A binder for this site on charged multivesicular body protein 2a, from flowering plants (Mesangiospermae), had to solve a problem of mixed chemistry. The target's helices displayed leucine, methionine and phenylalanine side chains, which favor burial, among lysines, arginines and glutamates, which favor water or an opposite charge. Covering the first group without stranding the second was the challenge. All structures and binding effects described here were computed, not measured, and may be mistaken.

Target sequence, possibly one domain of the protein: MSFIFGKRKTPAELLRENKRMLDKSIREIERERQGLQAQEKKLIVEIKKTAKQGQMAAVKVMAKDLIRTRHQITKFYALKSQLQGVSLRIQVT

Starting binder: SSEERDRAVAKAVGALFQQFRGKNPKAYAKAGEALEDDPEFRALMESGNAKELLKAGRMMAKELKENYGVDVDEFEALLDLLSELLD

Here is the predicted structure of the unmutated complex.
């Protein structure tokens, strides 16, 4: 049979779909975190370069951006950890 | 990128809606019926916008907590974390 006539999803099928959606979202969150970490590394390089050039007003602005980027990275880790906990509990409940 | 971040947050909100609805389906159905005729709630749910979906999630959590006695602390905490990613 190439398709299922009139069937509604069972509770187990719904749980598996919800877990797949959540796990996909977790992977997308991790991808964004990895992008932010790459941005952090580039910003550190540029701060060092700009400081060697004596452009200390620009360095101060870049340092604020770095702090903000690091806070975002921390928030992504916290969110990922919480979502992974939810995903693991789906099978128990 | 900012757009990819917002899409990831919006998808996470949607996934959380589905997960927490599955844990309390009868209560979510009743809360959904109460919010179904609210044009603000409908517009927020249809938007696909991360900030607007978060607002819809908070409206649902408020309804569940106040009128159906559902413990929404974990759901709200996750919505708060998602909101912090958007600034």

The binder met the target with its first and fifth helices. Substitutions always refer to the binder, and each design was built on and compared with the template, meaning the best design up to that point.

The first design, p.Glu84His, changed a fifth-helix glutamate that lay against target Lys75. The predicted effect was a looser hold, and no reliable bound arrangement emerged. Histidine is mostly uncharged, so it may have forfeited an attraction to the lysine.

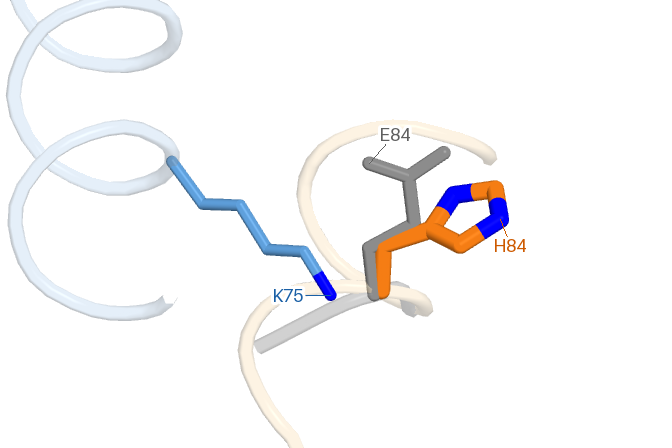
The p.Glu84His variant overlaid on the template's pose near target Lys75, with the old side chain gray, the new one orange and target residues blue. These views use one predicted model apiece and draw its polar contacts as dashes; the description keeps to bonds found in a majority of the models.

In the same helix, p.Glu74Ile replaced the salt-bridge partner of target Arg89. With it in place, the modelled binder plausibly bound worse. Its position on the target became uncertain, perhaps because isoleucine offered the arginine neither a charge nor a hydrogen bond.

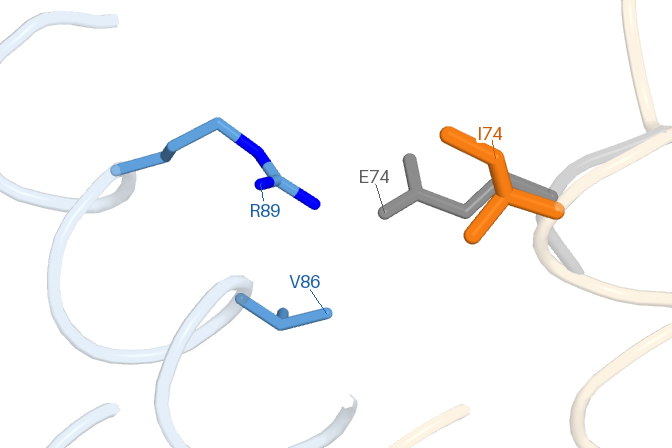
The p.Glu74Ile variant overlaid on the template's pose, with target Val86 and Arg89.

Binder Leu85, near the end of that helix, rested on target Lys75 and Phe76. The predicted affinity of p.Leu85Asp was lower than the template's, and the complex could not be modelled with confidence. Aspartate might have paired with the lysine, but holding a carboxylate against an aromatic ring probably cost too much in lost hydration.

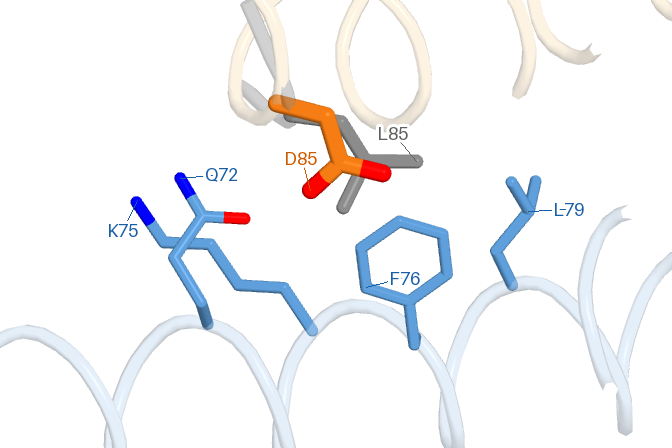
The p.Leu85Asp variant overlaid on the template's pose, with target Gln72, Lys75, Phe76 and Leu79.

Next, p.Leu82Phe altered a fifth-helix leucine that touched target Leu79. Were it adopted, the target was expected to be held more weakly. No dependable pose was found. Phenylalanine kept the nonpolar character, so its broad, rigid ring may simply have fitted poorly.

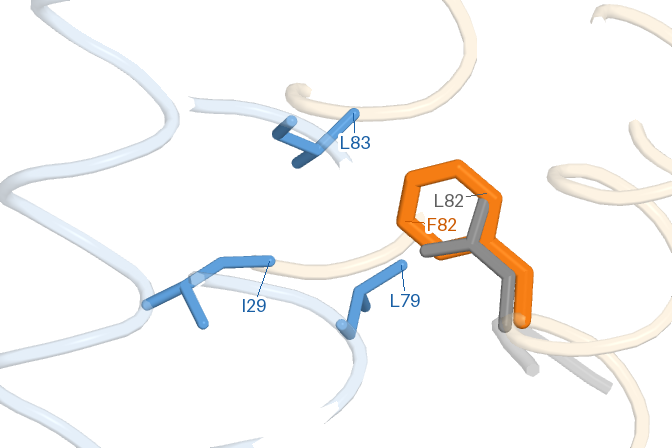
The p.Leu82Phe substitution, with target Ile29, Leu79 and Leu83.

The same contact with target Leu79 was changed by p.Leu82Tyr. The computed hold was looser, again without a settled pose. That both rings fared poorly suggested limited room at this position.

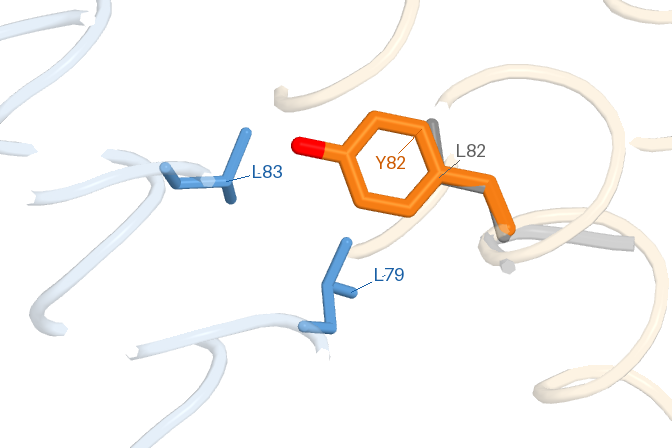
The p.Leu82Tyr variant overlaid on the template's pose, with target Leu79 and Leu83.

The pair p.Arg5Lys/p.Glu74Lys changed a first-helix arginine lying on target Phe76 and the glutamate bridged to target Arg89. With both in place, binding was predicted to be worse, and the binder's placement was unclear. Lysine at 74 could have repelled the arginine, while lysine at 5 lacked the flat guanidinium group that suits aromatic rings. Their effects could not be separated.

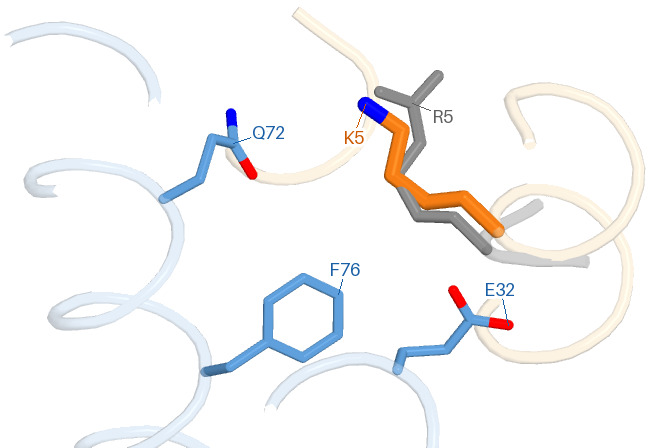
The p.Arg5Lys substitution, with target Glu32, Gln72 and Phe76.

With p.Leu85Val, the leucine resting on target Lys75 and Phe76 became a smaller, branched residue. Computed affinity was far higher, and this design became the template. Valine kept both contacts and added target Leu79. In the first helix, binder Ala8 gained a backbone hydrogen bond to target Ser25 and binder Lys11 met target Lys24, although binder Gln18 and Gln19 stopped packing on target Met21 and Val86, respectively. A shorter side chain that stayed nonpolar, unlike aspartate, may have let the whole binder seat better.

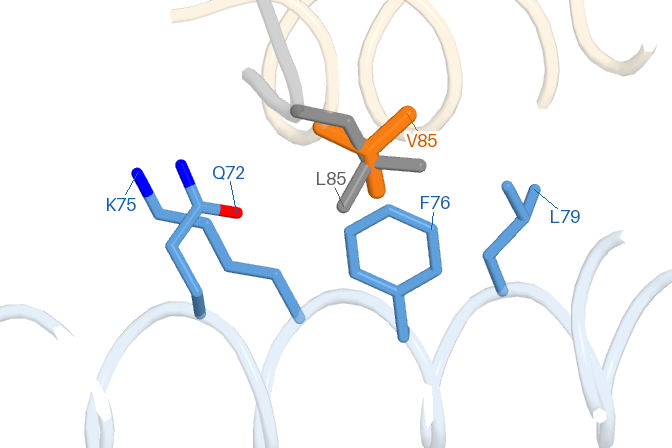
The p.Leu85Val substitution, with target Gln72, Lys75, Phe76 and Leu79.

Two first-helix residues changed in p.Ala8His/p.Leu16Phe. The alanine had its bond to target Ser25 and lay against target Glu28, while the leucine touched target Leu83 and Val86. With this pair, the target was expected to be held far more weakly. No trustworthy complex resulted; either ring, or both, may have crowded the interface.

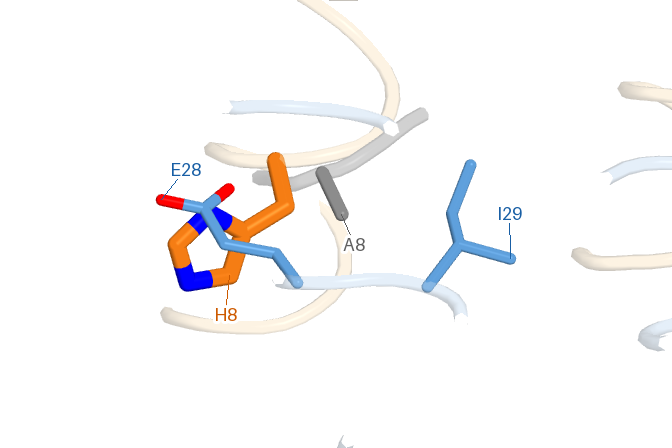
The p.Ala8His variant overlaid on the template's pose, with target Glu28 and Ile29.

The substitution p.Lys23Glu reversed the charge of a first-helix residue with no consistent target contact. The predicted hold was looser, even though the glutamate formed a salt bridge with target Arg89. The contacts did not explain this, although binder Glu74 already paired with that arginine, so a second acid may have added little.

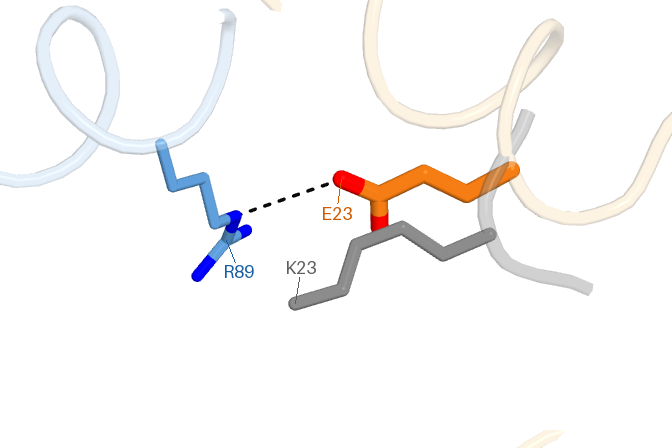
The p.Lys23Glu substitution, with target Arg89.

At the binder's tail, p.Asp87Gln replaced a residue that only grazed target Gln72. In the model, the variant plausibly bound about as well as the template, which was retained. Glutamine made a backbone hydrogen bond to target Gln72, but such a bond at a chain end may be worth little more than bonds to water.

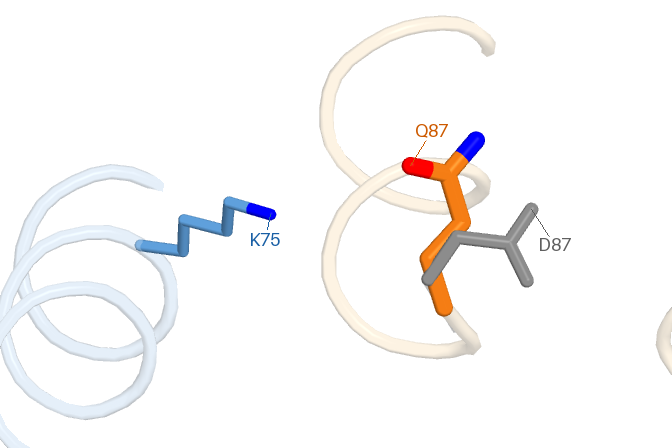
The p.Asp87Gln substitution, with target Lys75.

In p.Arg5Lys/p.Ala15Arg, the binder's arginine on target Phe76 changed along with a first-helix alanine nestled against target Met21 and Leu22. Predicted affinity was far lower, with no convincing pose. A long, charged side chain seemed ill suited to that snug nonpolar spot, though the lysine could have contributed.

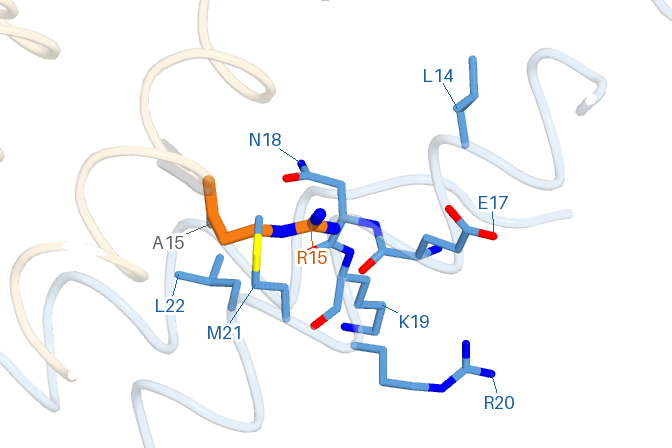
The p.Ala15Arg variant overlaid on the template's pose, with target residues Leu14 and Glu17 through Leu22.

The design p.Leu82Ile/p.Glu84Gln altered the residues touching target Leu79 and Lys75, respectively. Were both adopted, a weaker hold was expected. Both contacts survived, and the glutamine added a backbone hydrogen bond to target Lys75, but binder Lys11 no longer packed on target Lys24. Either the changed branching at 82 or the missing charge at 84 could have been responsible.

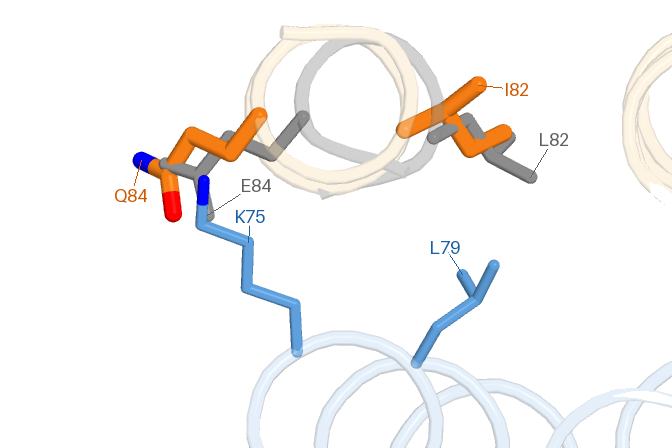
The p.Leu82Ile/p.Glu84Gln substitutions, with target Lys75 and Leu79.

The substitution p.Glu74Gln turned the acid paired with target Arg89 into an amide of nearly the same shape. The computed hold was far looser. Glutamine only brushed target Val86 and Arg89, and the packing of binder Lys11 on target Lys24 disappeared. Together with the isoleucine and lysine variants, this pointed to the negative charge itself as what mattered.

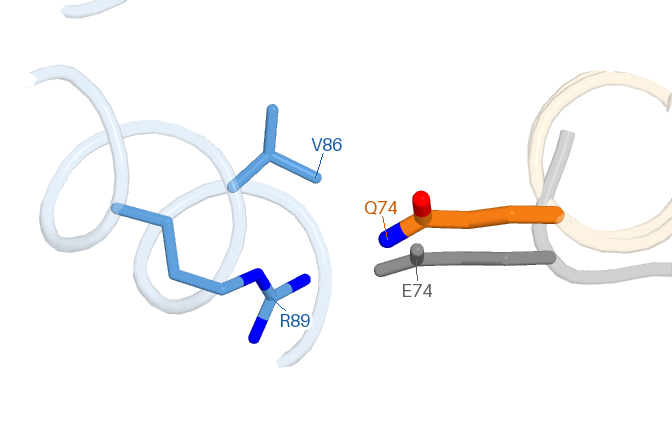
The p.Glu74Gln substitution, with target Val86 and Arg89.

Binder Lys11 lay across target Met21, Lys24 and Ser25, forming a salt bridge with target Glu28 despite the nearby positive charge of target Lys24. With p.Lys11Arg in place, the binder was predicted to bind better, and this design became the template. Arginine kept the bridge and the packing on target Met21 and Lys24, though not on Ser25, while binder Ala15 gained a backbone hydrogen bond to target Asn18. Its more widely spread charge may have engaged the glutamate well while better tolerating the neighboring lysine.

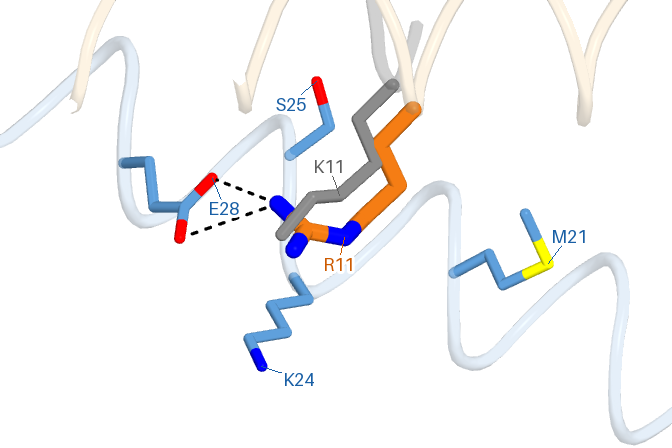
The p.Lys11Arg substitution, with target Met21, Lys24, Ser25 and Glu28.

Farther along the first helix came p.Ala15Thr/p.Gly22Leu. The alanine bonded to target Asn18 and touched target Leu22, whereas the glycine had no lasting contact. Modelled affinity was higher, and the pair was carried forward as the template. Threonine kept those contacts and added target Met21, and the new leucine reached target Leu14 and Leu15. Binder Gln18 came to rest on target Asn18, while binder Leu16 left target Val86. Added nonpolar packing was a likely reason, and leucine also suits a helix better than glycine does, but neither substitution was tested alone.

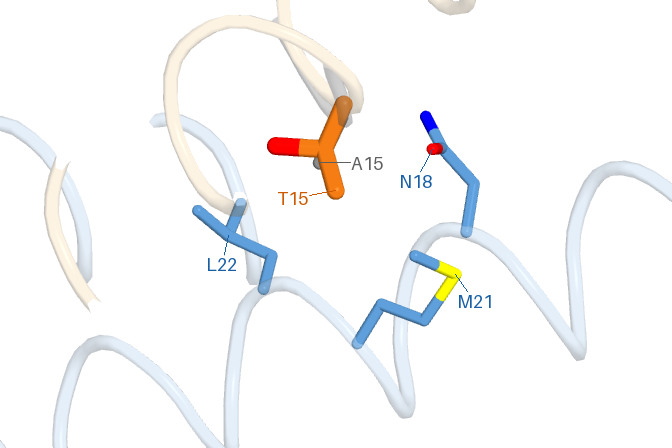
The p.Ala15Thr substitution, with target Asn18, Met21 and Leu22.

The design p.Gln19Val/p.Lys23Glu replaced a glutamine that hydrogen-bonded to target Asn18 and touched target Ile90, plus the lysine that lacked a regular partner. With these adopted, the target was expected to be held more weakly. Valine touched both residues but could not make the side-chain bond, and the glutamate again bridged to target Arg89. Binder Ala8 lost its bond to target Ser25, and binder Thr15 and Gln18 lost their bond and packing, respectively, with target Asn18. Because p.Lys23Glu had been unfavorable alone, valine's share remained uncertain.

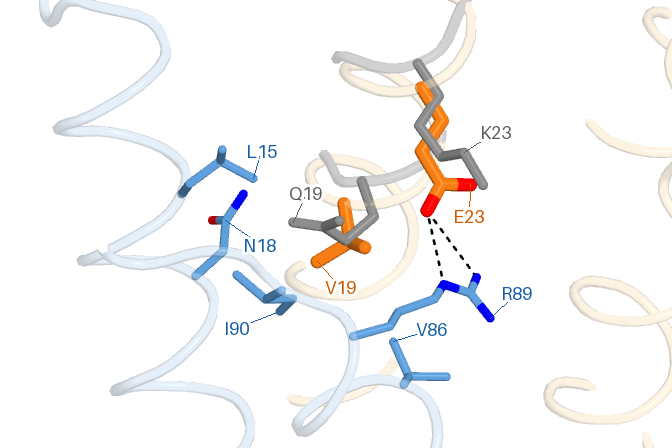
The p.Gln19Val/p.Lys23Glu substitutions, with target Leu15, Asn18, Val86, Arg89 and Ile90.

In the third helix, p.Met45Leu changed a residue without persistent target contact. The predicted hold was about the same, so the template stayed. Leucine found no steady partner either, consistent with a conservative exchange outside the interface.

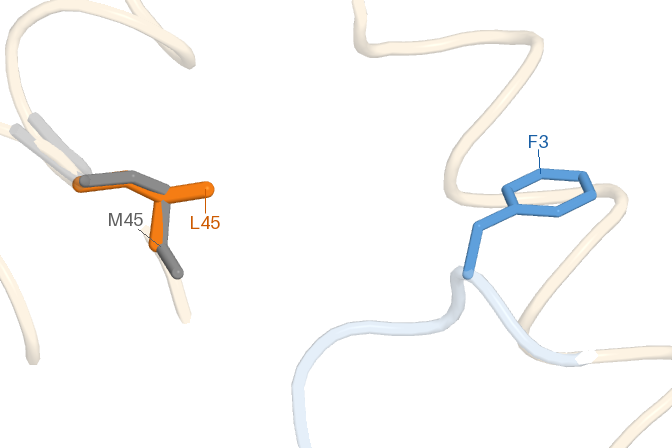
The p.Met45Leu substitution, with target Phe3.

The combination p.Ala8Ile/p.Asp87Gln changed the alanine beside target Ser25 and Glu28 and the terminal aspartate skimming target Arg68 and Gln72. With both in place, the modelled binder plausibly bound worse. Isoleucine touched target Glu28, Ile29 and Glu32 but lost the bond to Ser25, while glutamine again bonded to target Gln72. Binder Ser1 and Arg5 lost contacts with target Glu32, as did binder Leu78 with target Val86. Since p.Asp87Gln had been neutral on an earlier template, the likelier cause was isoleucine's bulk wedging the helices apart.

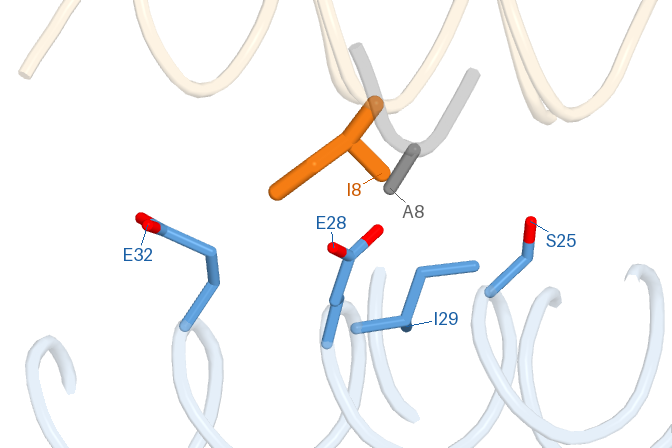
The p.Ala8Ile substitution, with target Ser25, Glu28, Ile29 and Glu32.

The best design overall carried p.Lys11Arg/p.Ala15Thr/p.Gly22Leu/p.Leu85Val. It was predicted to bind far better than the starting binder, through a confidently modelled interface.

Final binder: SSEERDRAVARAVGTLFQQFRLKNPKAYAKAGEALEDDPEFRALMESGNAKELLKAGRMMAKELKENYGVDVDEFEALLDLLSEVLD

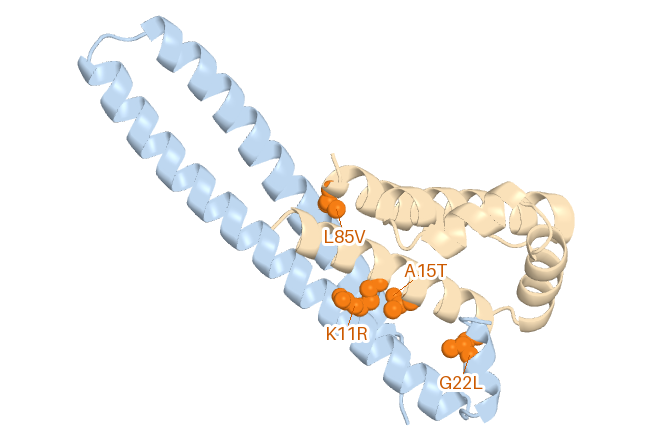
The final complex, with the target pale blue, the binder pale orange and side chains differing from the start shown as orange spheres.

For this target, the predictions favored closely fitting aliphatic side chains supported by well-placed charges. On the binder's fifth helix, they favored valine at 85 against target Lys75, Phe76 and Leu79, leucine at 82 against target Leu79, and above all among the charges, glutamate at 74 for target Arg89. Glutamate was also preferred at 84, beside target Lys75. Binder Leu78 and Leu81 completed this face but were never varied.

On the first helix, the predictions favored arginine at 11 for target Glu28 and, as a pair, threonine at 15 and leucine at 22 to cover target Met21, Leu22, Leu14 and Leu15. Arginine at 5, a small residue at 8 and glutamine at 19 appeared worth keeping, although each was changed only alongside another position. The predictions weighed against aromatic rings at 82, aspartate at 85, glutamate at 23, removal of the charge at 74 and, less certainly, bulky side chains at 8 and 15. An added salt bridge or hydrogen bond was not by itself a sign of tighter predicted binding.